# Substitutions in a nanobody directed at an Xre-type regulator

A helical glutamate, approached by both the CDR2 and CDR3 loops of the binder, marked the binding site on the target, an Xre-type transcriptional regulator from the Rhizobium/Agrobacterium group. The binder was a 121-residue nanobody. All structures and binding outcomes below were predicted from models of the interface, and none was measured.

Target sequence: MSRVKDDPSGNAVDVSTLKALSFQERLAIGLRRLKAERGLSNKDLAEQLGVSEAYMSQVTRAMRDVKLSTLDKMQREWNVIIEDLLRVTEDDLSRIEALKAHRGKKKAPETTS

Starting nanobody: QVQLQESGGGLVQPGGSLRLSCAASGRTSDTVAMSWFRQAPGKEREFVAVALPFGDLTFYADSVQGRFTVSRDDAKNTVYLQMNSLKPEDTAVYYCAIRTKGSSGGYYDYWGQGTQVTVSS

Numbering runs sequentially along each chain and follows no antibody scheme. In the starting model, that glutamate, Glu25, formed a salt bridge with binder Arg99 and lay against binder Leu52 and Phe59. CDR2 also reached target Ile29, Leu93 and Ile96, while CDR3 ran along target Asp14 to Ala20. Each step introduced substitutions into the baseline, the best nanobody up to that point.

## Step 1: Leu57→Ile

Leu57 in CDR2 rested on target Ile29, Arg32 and Ile96. Per the model, Leu57→Ile probably enhanced recognition of the target, and the variant became the baseline. Ile57 lay against Ile29 and Leu93, and binder Pro53 also reached Leu93, although binder Leu52 and Asp56 each lost a contact. The β-branched side chain may have fitted this nonpolar patch better.

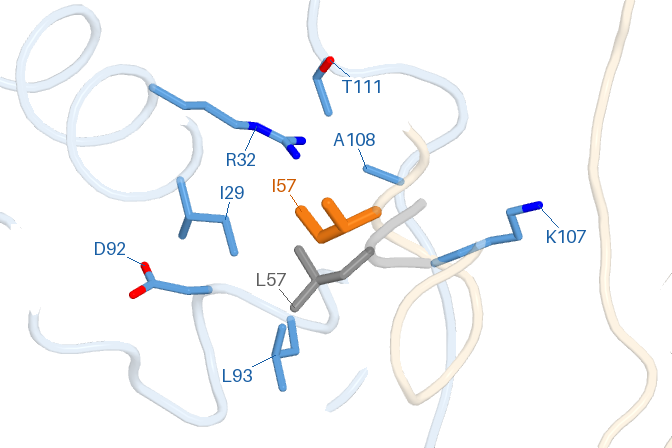
Leu57→Ile near target Ile29, Arg32 and Leu93, with the old side chain gray, the new one orange and target residues blue. Each close-up shows one of several predicted models, with close polar atoms joined by dashes; only those that persist from model to model count as bonds in the text.

## Step 2: Asp56→Glu and Gly105→Tyr

Asp56 in CDR2 hydrogen-bonded to the backbone of target Arg95, and Gly105 in CDR3 shared a backbone hydrogen bond with target Lys19. The predicted verdict was a severely impaired binder. No reliable binding arrangement emerged. A bulky ring may have crowded the close backbone approach, but the pair did not separate the two effects.

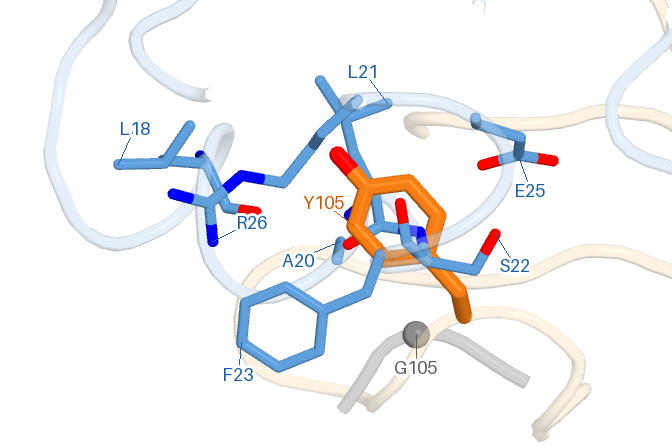
Gly105→Tyr, laid onto the baseline pose, near target Ala20, Leu21 and Ser22.

## Step 3: Thr100→Ala and Ser104→Gly

In CDR3, Thr100 grazed target Ala20, and Ser104 grazed Lys19 and Ala20. Together the substitutions likely disfavored complex formation, and they were dropped. Both positions remained marginal, and binder Leu52 gained target Leu93, so the contacts did not explain the decline.

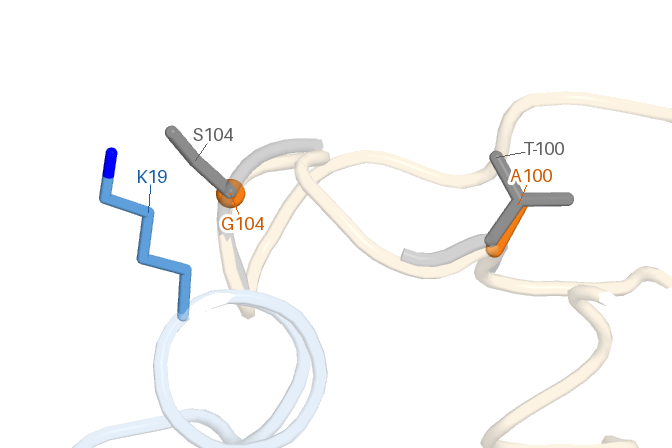
Thr100→Ala and Ser104→Gly, with target Lys19.

## Step 4: Ser103→Asn

Ser103 in CDR3 only brushed target Lys19 and Ala20. Given Ser103→Asn, predicted binding dropped sharply. The variant could not be placed on the target with confidence. Such light contact offered no explanation, though the loop's shape may have depended on a small residue here.

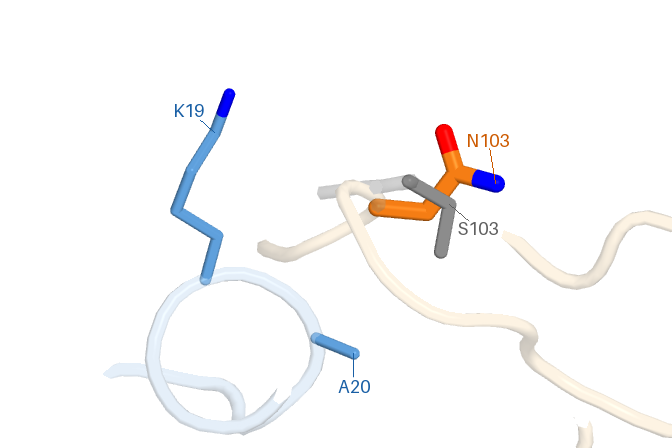
Ser103→Asn, laid onto the baseline pose, near target Lys19 and Ala20.

## Step 5: Phe59→Tyr

Phe59 in CDR2 sat among target Glu25, Ala28, Arg61 and Ala62. Incorporating Phe59→Tyr was predicted to reduce affinity greatly. The model found no dependable pose. Since tyrosine adds only a hydroxyl, the site probably lacked room or a hydrogen-bonding partner at the ring's tip.

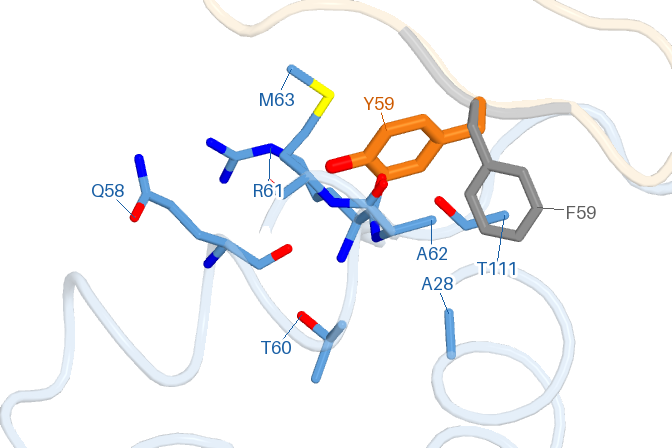
Phe59→Tyr, laid onto the baseline pose, near target Ala28, Arg61 and Ala62.

## Step 6: Val32→Thr

Val32 in CDR1 lay against target Thr17 and Ala20. With Val32→Thr, modelled engagement of the target was badly impaired. The complex had no well-defined arrangement. Threonine nearly matches valine in shape, which suggested a penalty for burying a hydroxyl against methyl groups.

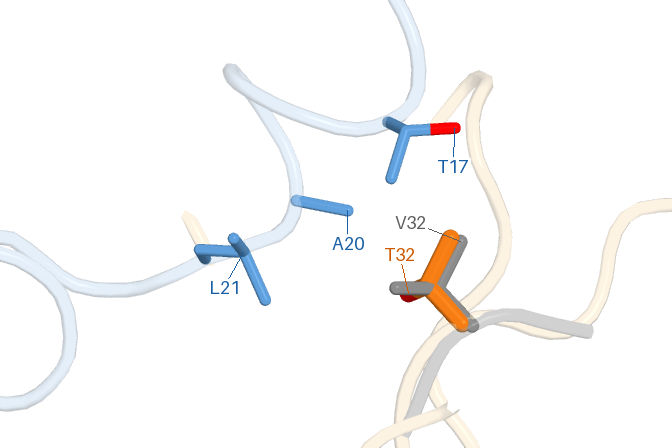
Val32→Thr, laid onto the baseline pose, near target Thr17, Ala20 and Leu21.

## Step 7: Asp56→Gly and Ile57→Leu

Asp56 bonded to the target's Arg95 backbone, while Ile57 touched Ile29 and Leu93. In the model, the pair probably impaired recognition, and it was not kept. The pose shifted: Gly56 barely reached Ile96 and Lys100, Leu57 met Ile29 and Ile96, and binder Pro53 left Leu93. Reversing step 1 plausibly contributed, but neither substitution was isolated here.

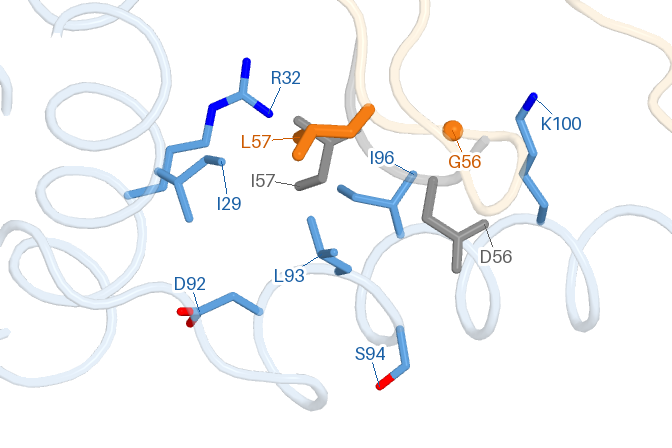
Asp56→Gly and Ile57→Leu near target Ile29, Leu93, Ile96 and Lys100.

## Step 8: Pro53→Phe and Asp56→Leu

Pro53 in CDR2 touched target Leu93, and Asp56 still held the Arg95 backbone. The computed verdict was an improved binder, which became the baseline. Phe53 spanned Thr17, Leu21 and Leu93, while Leu56 lay along Leu93, Ile96 and Glu97. Binder Gly55 gained a backbone hydrogen bond to Lys100, Ile57 reached Ile96 and Leu52 regained Glu25, although Phe54 left Leu93. Wider nonpolar coverage and the removal of a negative charge near Glu97 were both plausible causes.

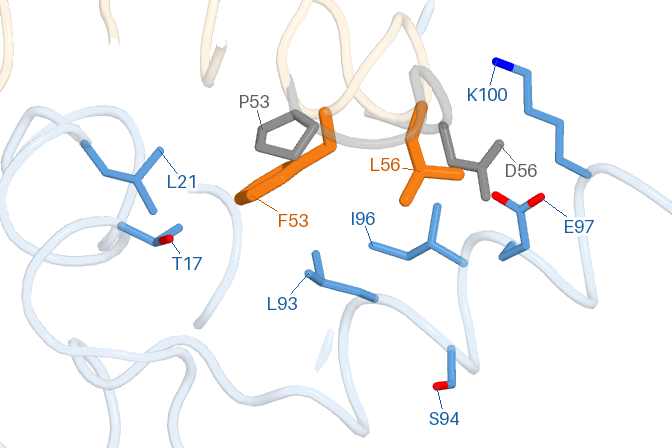
Pro53→Phe and Asp56→Leu near target Thr17, Leu21, Leu93, Ile96 and Glu97.

## Step 9: Phe53→Pro

Phe53 covered target Thr17, Leu21 and Leu93. Restoring proline likely left complex formation about unaffected, and the baseline retained Phe53. Pro53 touched only Leu93, while binder Phe54 moved onto Leu93 and Ser94, and Leu56 traded Leu93 for Ser94. The phenyl ring thus seemed dispensable, pointing to Leu56 as the main source of the gain in step 8.

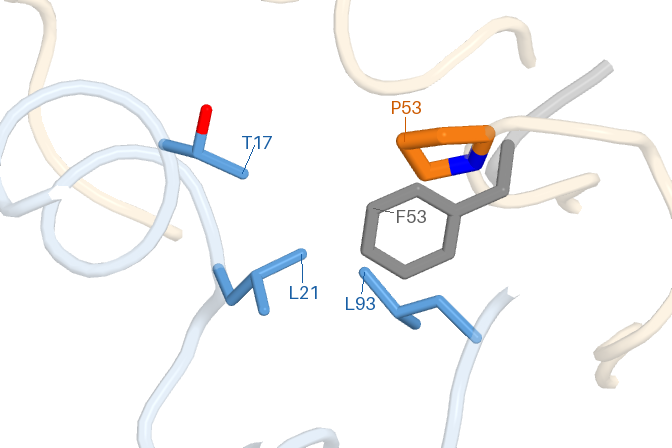
Phe53→Pro near target Thr17, Leu21 and Leu93.

## Step 10: Leu56→Ile

Leu56 lay along target Leu93, Ile96 and Glu97. Given Leu56→Ile, predicted binding fell. Ile56 kept Ile96 and Glu97 and made a backbone hydrogen bond to Lys100, but missed Leu93. Branching closer to the backbone probably shortened its reach across the helix.

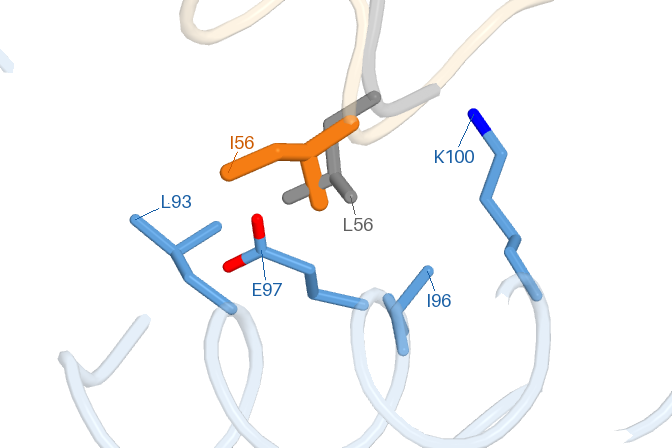
Leu56→Ile near target Leu93, Ile96, Glu97 and Lys100.

## Step 11: Ser104→Glu

Ser104 made only glancing contact with target Lys19 and Ala20. Incorporating Ser104→Glu was expected to reduce affinity. Glu104 remained just as peripheral and formed no salt bridge with Lys19. The contacts left the loss unexplained.

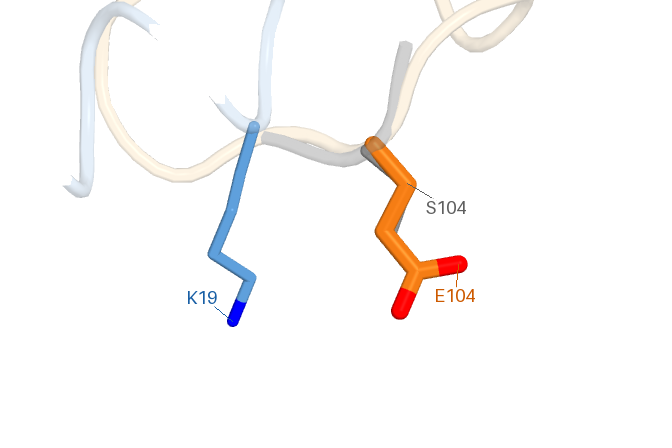
Ser104→Glu beside target Lys19.

## Step 12: Leu56→His

Leu56 covered the helix bearing target Leu93, Ile96 and Glu97. With histidine in its place, predicted engagement was impaired. His56 held no stable target contact, binder Phe53 left Leu93 and Gly55 lost its bond to Lys100, although Thr58 and Phe59 picked up target Arg32. A flat, polar ring apparently suited this aliphatic surface poorly.

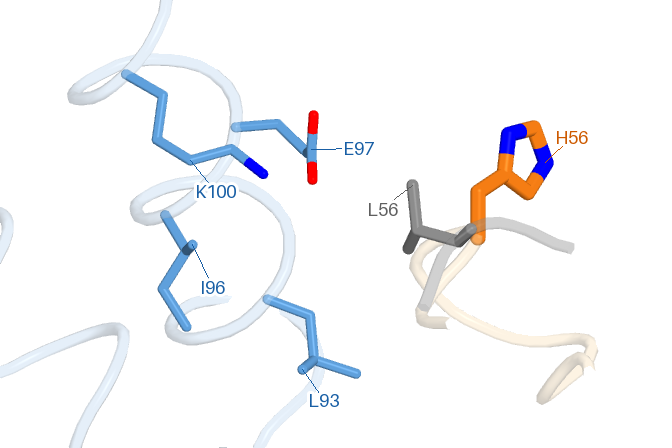
Leu56→His near target Leu93, Ile96, Glu97 and Lys100.

## Step 13: Leu56→Gly

Glycine removed the side chain that touched target Leu93, Ile96 and Glu97. Per the model, this probably weakened recognition severely. Gly56 made no lasting contact, binder Phe53 left Thr17 and Leu21, and Leu52 left Glu25, while Phe54 moved onto Thr17. Leucine may therefore have anchored much of CDR2.

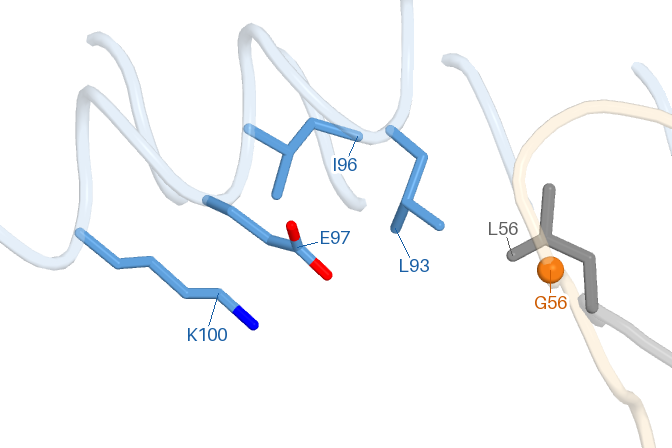
Leu56→Gly near target Leu93, Ile96, Glu97 and Lys100.

## Step 14: Gly105→Phe

Gly105 paired backbone to backbone with target Lys19. The predicted verdict on Gly105→Phe was a greatly impaired binder. As with tyrosine in step 2, no credible pose was found, this time from a single substitution. An aromatic ring probably blocked the close approach or disturbed a turn that relied on glycine.

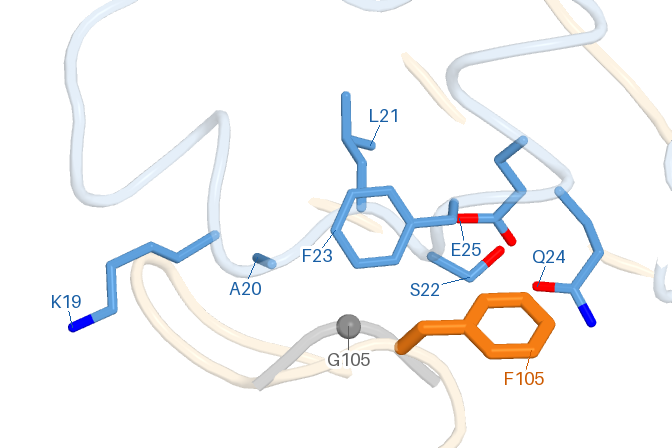
Gly105→Phe, laid onto the baseline pose, near target Lys19, Ala20, Leu21 and Ser22.

## Step 15: Gly106→His

Gly106 in CDR3 scarcely reached target Ser22. Gly106→His likely favored complex formation, and the variant became the baseline. His106 settled against Ser22 with no other contacts changing. The imidazole presumably filled open space beside this small polar residue.

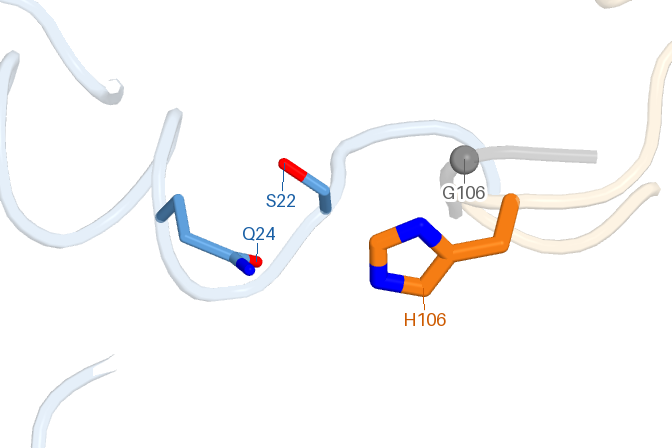
Gly106→His near target Ser22 and Gln24.

## Step 16: Leu56→Pro

In the new baseline, Leu56 touched target Leu93, Ile96 and Glu97, and its backbone bonded to Lys100. Given Leu56→Pro, modelled binding dropped steeply. Pro56 had no persistent contact, and binder Phe53 left Thr17, Leu21 and Leu93. Binder Phe54 shifted to Val13 and Val88, and Lys101 formed a salt bridge with target Asp14. Proline's short, rigid ring probably both failed to cover the helix and distorted the loop.

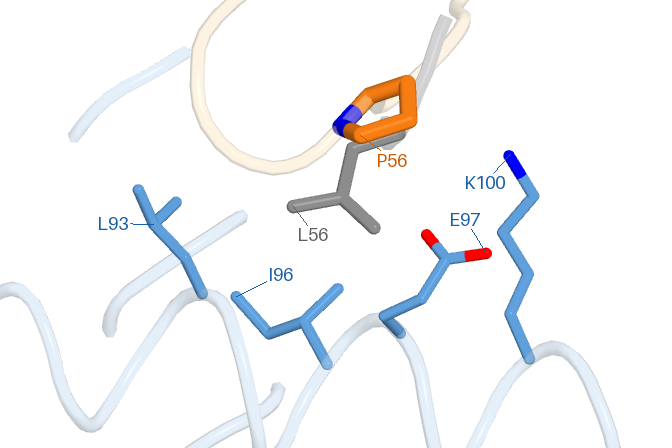
Leu56→Pro near target Leu93, Ile96, Glu97 and Lys100.

## The resulting nanobody

The best design came from step 15 and carried Pro53→Phe, Asp56→Leu, Leu57→Ile and Gly106→His. It was predicted to bind far better than the starting nanobody, with moderate confidence in its modelled interface.

Final nanobody: QVQLQESGGGLVQPGGSLRLSCAASGRTSDTVAMSWFRQAPGKEREFVAVALFFGLITFYADSVQGRFTVSRDDAKNTVYLQMNSLKPEDTAVYYCAIRTKGSSGHYYDYWGQGTQVTVSS

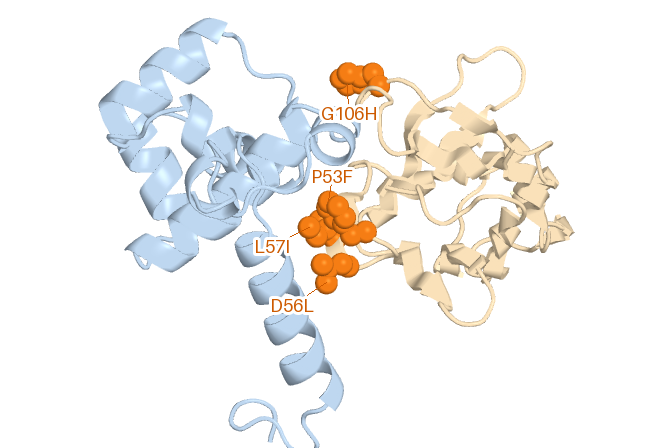
The final complex, with the target pale blue, the binder pale orange and side chains that differ from the start as orange spheres.

## What the target wants from a binder

The predictions favored aliphatic CDR2 side chains over the target's nonpolar patch: leucine at binder position 56, against Leu93, Ile96 and Glu97, and isoleucine at 57, against Ile29 and Ile96. Position 53 accepted phenylalanine or proline. Hydroxyl-free side chains were preferred at Val32, facing target Thr17 and Ala20, and at Phe59, between target Glu25 and Ala62.

In CDR3, the models favored keeping Ser103, Ser104 and Gly105, the last bonding to the target's Lys19 backbone, and placing histidine at 106 against target Ser22. Binder Arg99 and Asp62 formed salt bridges with target Glu25 and Arg61, and binder Phe47, Leu52 and Gly102 met target Met63, Leu21 and Ser16, respectively. These positions were never varied, so their importance remained untested.

The predictions argued against threonine at binder position 32, tyrosine at 59, asparagine at 103, glutamate at 104 and aromatic rings at 105. At position 56, every replacement tried for leucine lowered predicted binding, glycine and proline most of all.